Designing an antibody against a YdhG-like domain

This site asks a binder to solve two chemical problems together: covering exposed aromatic and aliphatic side chains, and accommodating a neighboring patch where positive and negative charges lie close to one another. The target is a YdhG-like domain-containing protein from unclassified Ignavibacteriota, and the binder is an antibody Fv. All complexes described here are models, and every binding outcome is a prediction drawn from them.

Target sequence: MAVKYQFLEEYLETLPINQREIVEELDRYVLNSSDKISFKFSYGLPFYEYIKNVCYINCKKNGVVNLGFWNGKFLKDIPGLEFEGRVMIKAFTYRILEDINEEVLVYSLHEALRLQDEMY

Starting antibody: VH: EVQLVQSGAEVKKPGESLKISCQAFGYTFTDYQMEWIRQMPGQGLEWIGLIFPDEGKTNYNENFKGQATLSADKSSSTAYLQWSSLKASDTAMYFCARAFGEAFEDNFFAYWGQGTMVTVSS VL: DVVMTQTPLSLPVTPGEPASISCTSGQSLLDSDGDNNLHWYLQKPGQSPKLLIYKASNRASGVPDRFSGSGSGTDFTLKISRVEAEDVGVYFCSQSLQNPVTFGQGTKLEIK

Modelled complex:
């Protein structure tokens, strides 16, 4: 049974400090990409929705944080954005805050939103 | 207790269509993808594809694309596998399955239906 | 498709003795998260497959500690420290790193 939280802050309290710092930074980038993005919990994970789901955050027990793009299959030729057993989803993998490539992340978010505008 | 209950065995002729069901119990149906695997008699396992019941998104093994169709009914917590034109070589036990942990992040199968035997013969 | 190769295909064992099954992948199953996407199932006669080991070495709930998994990358091993009569069945490895999910051919474990 997946645990559901109503607010990101509740979820953050469950995390080791290094993962919390990464999640806080990712949250900031995602929310700054559009004022139309809303936060929700789905599948026991933080999700971000524009017209439809854009991305989600998955914190692994081994310390990894993934930022998964819900329709990542359609985000082509982005460095570090990988399927790795996922179907429609591609994800970035972060172990430390410095792994966040701001330029690539911002581009990926912008492209994900642009694709939703085109499809819907 | 997670449980997947499949429809009963079917005997079909070549060219006929198939629709089998998998009803989910003991968890929120829309929180996990449903997957389908088949096993031909005395042989190994083949992954057919999956569906995300919440959005209705599907992904198929390329070998079965155009033959298999996956669907889900959220109101009855039931997934369906359809096969449009059966061949004798489609004789197999068909299983629905669900991942143990995180949806779509974990693509290994902790919960299995009891299987639906489909026999295709002239 | 990633080819999964199991050896042996048939494994007769005397009760109380150890057993070992090998699974080799056509490509590395280690992902960027540090997980090996290799899993083991047991299908007892007349039953659905049951998950034994996930991500190479983690025992599924209810699986006895006589079962253990090891390996990384392309070469993986399932070990049973002391085979019991209820362990009879077909063992499958599976990879989940690449779509489609693929399975080994199966290893039939039998009591001599």
């Amino acid at each position: 049974m997946a645990v559901k939280y109503q607010f990101l802050e509740e979820y953050l309290e469950t995390l080791p400090i290094n993962q919390r710092e990464i999640v806080e930074e990712l949250d900031r980038y995602v929310l700054n990409s559009s004022d139309k993005i809303s936060f929700k919990f789905s599948y026991g994970l933080p999700f971000y929705e524009y017209i439809k789901n854009v991305c989600y955050i998955n914190c692994k027990k081994n310390g990894v944080v993934n930022l998964g793009f819900w329709n990542g299959k359609f985000l082509k030729d982005i460095p570090g954005l990988e399927f790795e057993g996922r179907v429609m989803i591609k994800a970035f993998t972060y172990r430390i805050l410095e792994d966040i490539n701001e330029e690539v992340l911002v581009y990926s978010l912008h492209e994900a939103l642009r694709l939703q505008d085109e499809m819907y | 207790e997670v449980q997947l209950v499949q429809s009963g065995a079917e005997v079909k002729k070549p060219g006929e269509s198939l629709k089998i069901s998998c009803q989910a119990f003991g968890y929120t149906f829309t929180d996990y993808q449903m997957e389908w695997i088949r096993q031909m008699p005395g042989q190994g396992l083949e992954w057919i594809g999956l569906i995300f019941p919440d959005e209705g998104k599907t992904n198929y093994n390329e070998n079965f694309k155009g033959q298999a169709t996956l669907s889900a009914d959220k109101s009855s917590s039931t997934a369906y596998l359809q096969w449009s034109s059966l061949k004798a070589s489609d004789t197999a036990m068909y299983f629905c399955a669900r991942a143990f942990g995180e949806a779509f992040e974990d693509n290994f199968f902790a919960y299995w239906g009891q299987g639906t035997m489909v026999t295709v013969s002239s | 498709d990633v080819v999964m190769t199991q050896t042996p295909l048939s494994l007769p064992v005397t009760p109380g003795e150890p057993a070992s099954i090998s699974c080799t992948s056509g490509q590395s199953l280690l992902d960027s998260d540090g997980d090996n996407n290799l899993h083991w199932y047991l299908q007892k006669p007349g039953q659905s497959p049951k998950l034994l080991i996930y991500k190479a070495s983690n025992r599924a709930s209810g699986v006895p500690d006589r079962f253990s998994g090891s390996g990384s990358g392309t070469d993986f091993t399932l070990k049973i420290s002391r085979v019991e009569a209820e362990d009879v069945g077909v063992y499958f490895c599976s990879q989940s790193l690449q779509n489609p999910v693929t399975f080994g051919q199966g290893t039939k474990l039998e009591i001599k």

Antibody residues carry H: for the heavy chain or L: for the light chain, while target residues have no prefix. Numbering runs sequentially along each chain. Each design is compared with its parent, the best design up to that point.

1. What does H:L50R, in CDR-H2, do? Computed binding stays about level, and the parent is kept. H:Leu50 rests against Val87, whereas the arginine finds no lasting partner. The antibody shifts, gaining a salt bridge from H:Asp31 to Lys4 and packing around Tyr43, but giving up packing at Trp70 and Val87. These changes may roughly cancel.

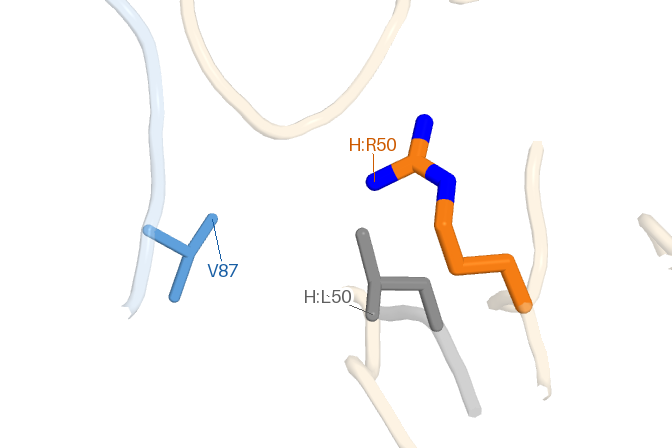
H:L50R beside Val87, with the old side chain in gray, the new one in orange and the target in blue. In every panel, a dashed line is a polar contact in that particular model; only those that persist from model to model count as bonds in the text.

2. How does H:E102L, in CDR-H3, fare? Computed binding goes up, and this design becomes the parent. The glutamate has no stable contact with the target, but leucine packs against Leu45. A nonpolar side chain probably suits this hydrophobic surface better than a charge that prefers water. Elsewhere, H:Asp54 gains a hydrogen bond to Tyr43, and L:Ser32 loses one to Thr93.

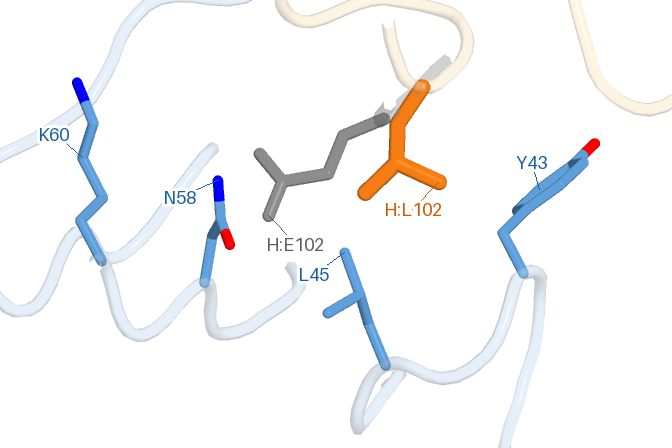
H:E102L with Tyr43, Leu45, Asn58 and Lys60.

3. What follows from H:N107S, further along the same loop? Computed binding goes down sharply. H:Asn107 lies against Val87 in the parent, and with serine the antibody has no reliably modeled position. The shorter side chain may fail to support that contact or the shape of CDR-H3.

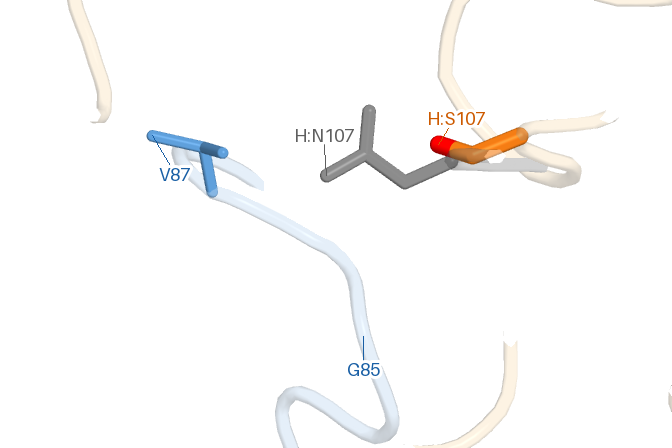
H:N107S near Gly85 and Val87.

4. Does exchanging isomers with L:L97I, in CDR-L3, matter? Yes, computed binding goes down. Both side chains pack against Glu84, but the backbone hydrogen bond between L:Leu97 and Gly85 is lost. Isoleucine branches closer to the main chain, which may disfavor the geometry that bond needs.

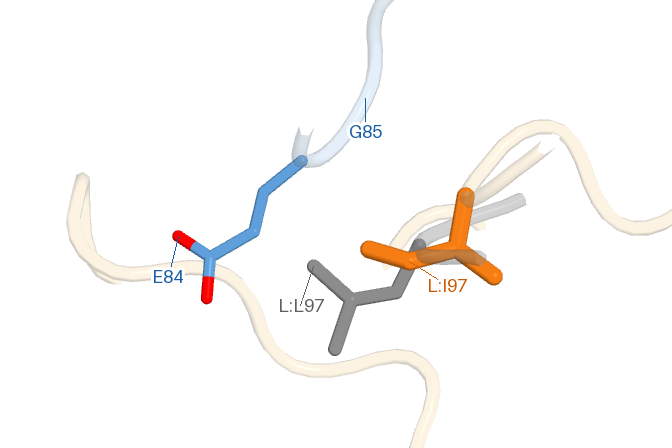
L:L97I beside Glu84 and Gly85.

5. What happens with H:K57A, in CDR-H2? The replacement sends computed binding down. H:Lys57 hydrogen bonds to Asn71 and the backbone of Trp70 while lying against Met88. Alanine keeps only the Met88 contact, so reach seems to matter here. New hydrogen bonds from L:Asn99 to the backbone of Arg86 and Val87 apparently do not compensate.

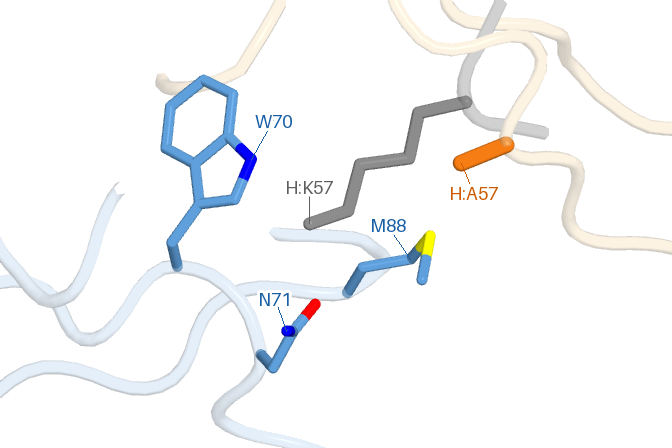
H:K57A with Trp70, Asn71 and Met88.

6. How does the parent respond to L:S96G, in CDR-L3? Its computed binding goes down. Serine only grazes Gly85, while glycine forms a backbone hydrogen bond with it, so the local contacts do not explain the result. Added loop flexibility is one possible cost.

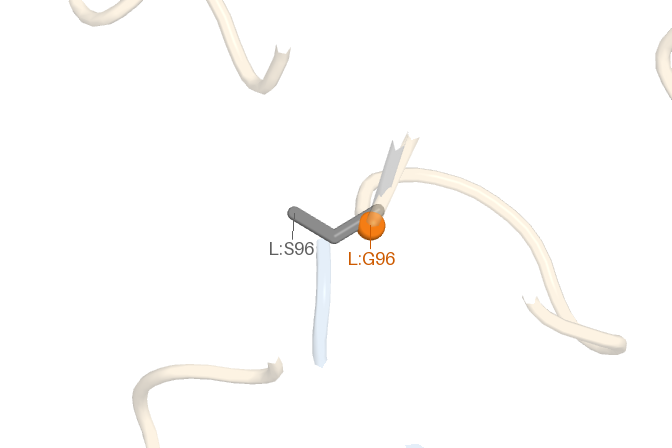
L:S96G, with no target residue near enough to be drawn.

7. What is the effect of glycine at the next position, L:L97G? Computed binding goes far down. Leucine provides packing against Glu84 and a backbone bond to Gly85, and the glycine design yields no trustworthy arrangement of the complex. Removing the side chain plausibly takes away contact surface and loosens the loop.

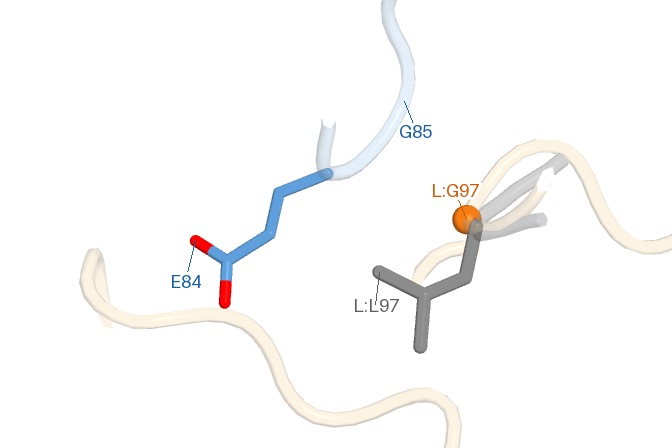
L:L97G laid onto the parent's pose, beside Glu84 and Gly85.

8. Where does L:S96R lead? Computed binding goes down steeply. The parent's serine sits at the edge of contact with Gly85, but the arginine design cannot be placed on the target with confidence. Together with the glycine result, this suggests a position that benefits from a small side chain and has little room for a long, charged one.

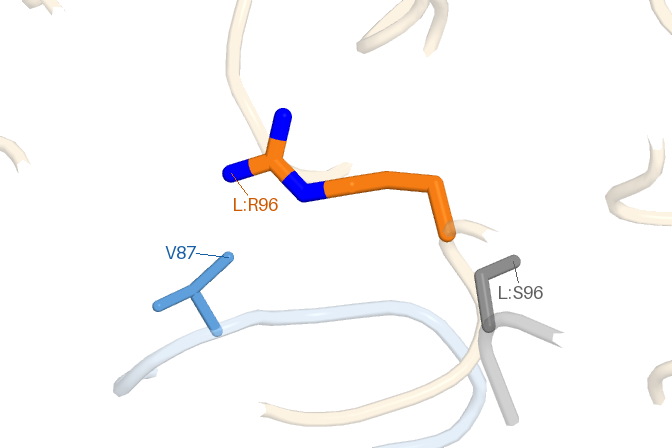
L:S96R near Val87.

9. What comes of H:N59V, in CDR-H2? With valine, computed binding goes down. Like asparagine, it touches Val87 and Met88, but hydrogen bonds from H:Lys57 to the Trp70 backbone and from H:Asp54 to Tyr43 disappear. Although valine looks well matched to nonpolar partners, its branched shape may disturb the rest of the loop.

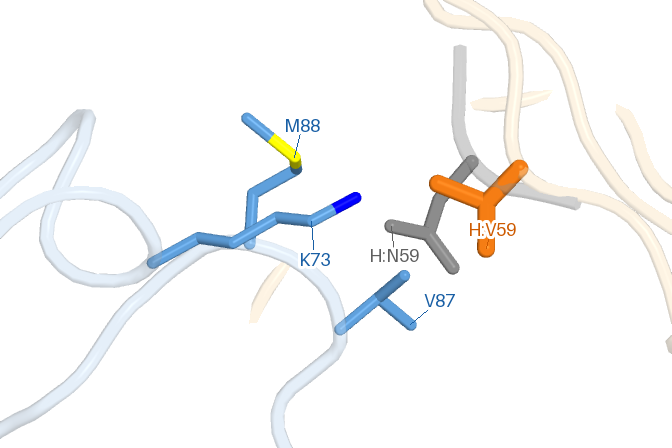
H:N59V with Lys73, Val87 and Met88.

10. How does the charge reversal L:D31R, in CDR-L1, turn out? Computed binding goes up, and the replacement joins H:E102L in the parent. Aspartate presses a negative charge close to Glu84. Arginine keeps the packing, removes that repulsion and hydrogen bonds to the Glu84 backbone. These benefits seem to outweigh its own proximity to the positive Lys60 and Arg86. H:Phe104 also gains a backbone hydrogen bond with Val87, while losing touch with Leu45 and Phe47.

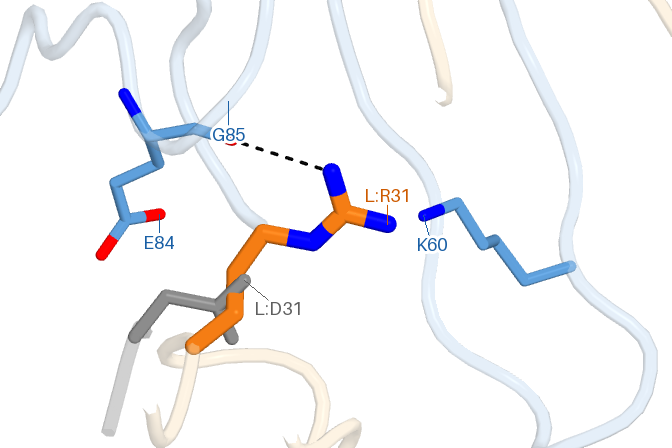
L:D31R with Lys60, Glu84 and Gly85.

11. What does H:D31F do in CDR-H1? It brings computed binding down. Aspartate only brushes Met1 and Tyr43, whereas phenylalanine packs against Tyr43, as H:Phe52 and H:Asp54 now do too. However, H:Asn59 leaves Met88, and H:Phe104 loses its backbone bond with Val87. The extra contact at Tyr43 may come at the expense of the fit along that target loop.

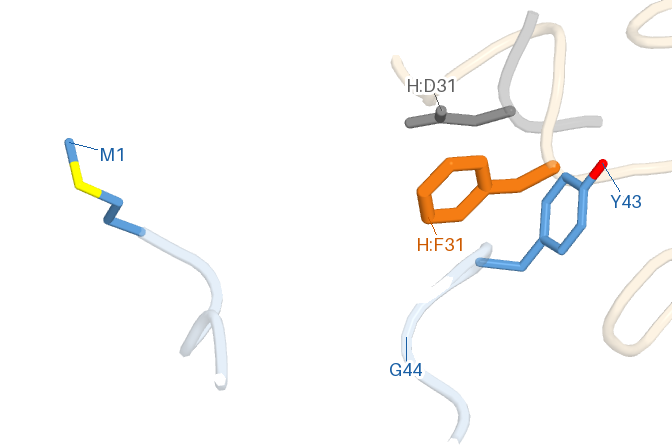
H:D31F with Met1, Tyr43 and Gly44.

12. What about an aromatic ring in CDR-L3, with L:L97Y? Computed binding goes up, making this design the parent. Tyrosine preserves both the packing against Glu84 and the backbone bond with Gly85, so no new contact accounts for the gain. Its ring may cover Glu84 more fully while, like leucine, avoiding a branch next to the backbone.

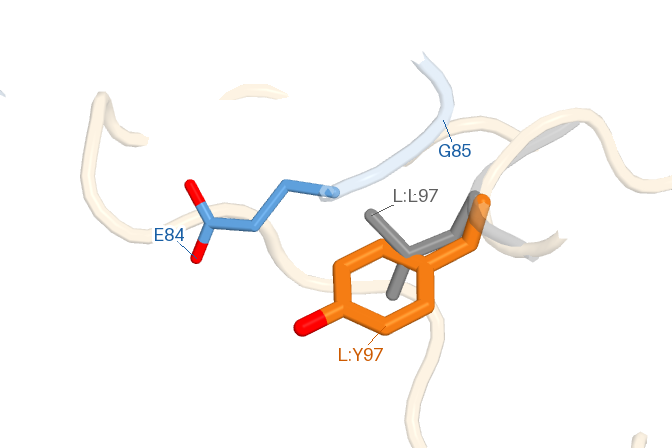
L:L97Y beside Glu84 and Gly85.

13. How does H:K57W compare with this parent? Computed binding is essentially unchanged, so lysine stays. Tryptophan trades the hydrogen bond to the Trp70 backbone for packing against Trp70 and Ile89, and it still touches Met88. Other packing rearranges, and the backbone bond from H:Phe104 to Val87 is lost. Given the alanine result, this position seems to need a substantial side chain, with either polar or aromatic contacts serving.

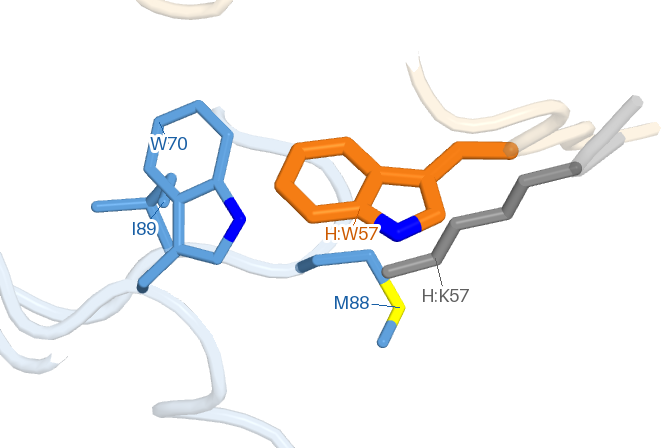
H:K57W with Trp70, Met88 and Ile89, the parent laid onto the new pose.

14. What results from H:F52P, in CDR-H2? Computed binding goes down. Phenylalanine leans against Trp70, while proline makes no persistent contact. The losses spread to H:Leu50 at Val87, H:Lys57 at the Trp70 backbone and H:Asn59 at Met88. Proline probably distorts the loop in addition to removing an aromatic contact.

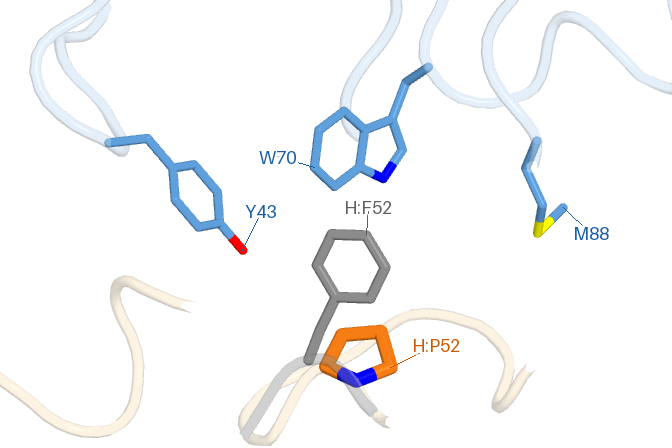
H:F52P with Tyr43, Trp70 and Met88.

15. How does H:D31F behave now that the parent carries L:Tyr97? Once again, computed binding goes down. A glancing contact with Tyr43 becomes real packing, but the same contacts with Met88 and Val87 are lost, along with the bond from H:Lys57 to the Trp70 backbone. Seeing this in both parents strengthens the inference that the trade is unfavorable.

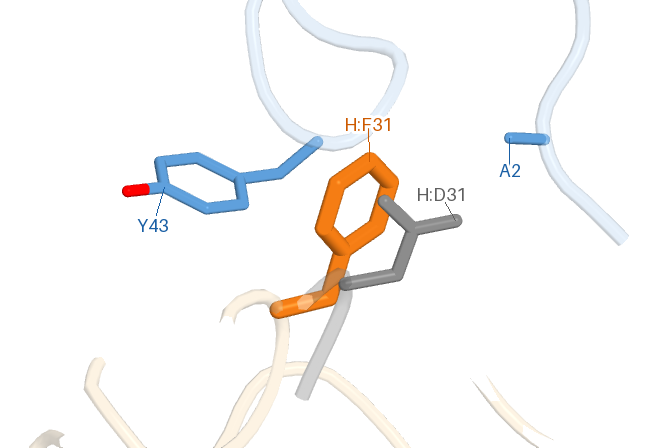
H:D31F with Ala2 and Tyr43.

The best design overall is design 12, which carries H:E102L, L:D31R and L:L97Y. Its computed binding is far above that of the starting antibody, and its interface is modeled with moderate confidence.

Final antibody: VH: EVQLVQSGAEVKKPGESLKISCQAFGYTFTDYQMEWIRQMPGQGLEWIGLIFPDEGKTNYNENFKGQATLSADKSSSTAYLQWSSLKASDTAMYFCARAFGLAFEDNFFAYWGQGTMVTVSS VL: DVVMTQTPLSLPVTPGEPASISCTSGQSLLRSDGDNNLHWYLQKPGQSPKLLIYKASNRASGVPDRFSGSGSGTDFTLKISRVEAEDVGVYFCSQSYQNPVTFGQGTKLEIK

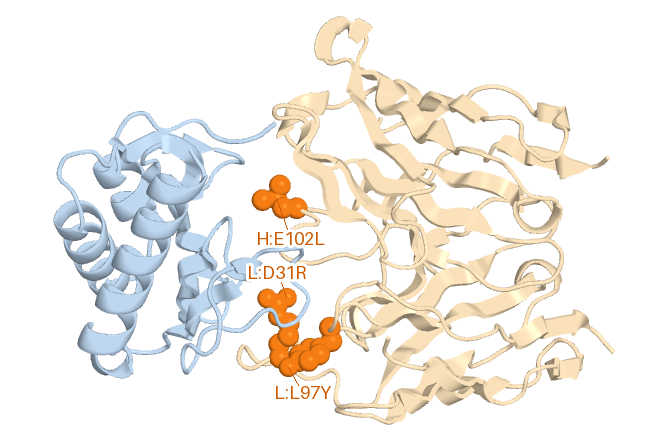
The final complex, with the target in pale blue, the antibody in pale orange and side chains that differ from the start as orange spheres.

On the nonpolar part of this target, the predictions favor hydrophobic side chains from the heavy chain. H:Phe104 sits among Tyr43, Tyr56, Trp70 and Ile89, H:Phe52 meets Trp70, and H:Leu102, first seen against Leu45, ends up against Tyr43. Around Met88 they favor keeping H:Asn59 and having a large residue, lysine or tryptophan, at H:57.

On the charged part, the modeled interface pairs H:Glu105 with Arg86, and L:Asp33 and L:Asp35 with Lys60. Beside Glu84, arginine is preferred to aspartate at L:31, and tyrosine is the best residue tried at L:97, where the backbone bonds to Gly85.

The predictions argue against shortening H:Asn107 to serine, replacing L:Ser96 with glycine or arginine, and placing glycine or isoleucine at L:97, proline at H:52 or phenylalanine at H:31. More broadly, they favor improving side-chain chemistry while preserving the fit along the target loop from Glu84 to Ile89.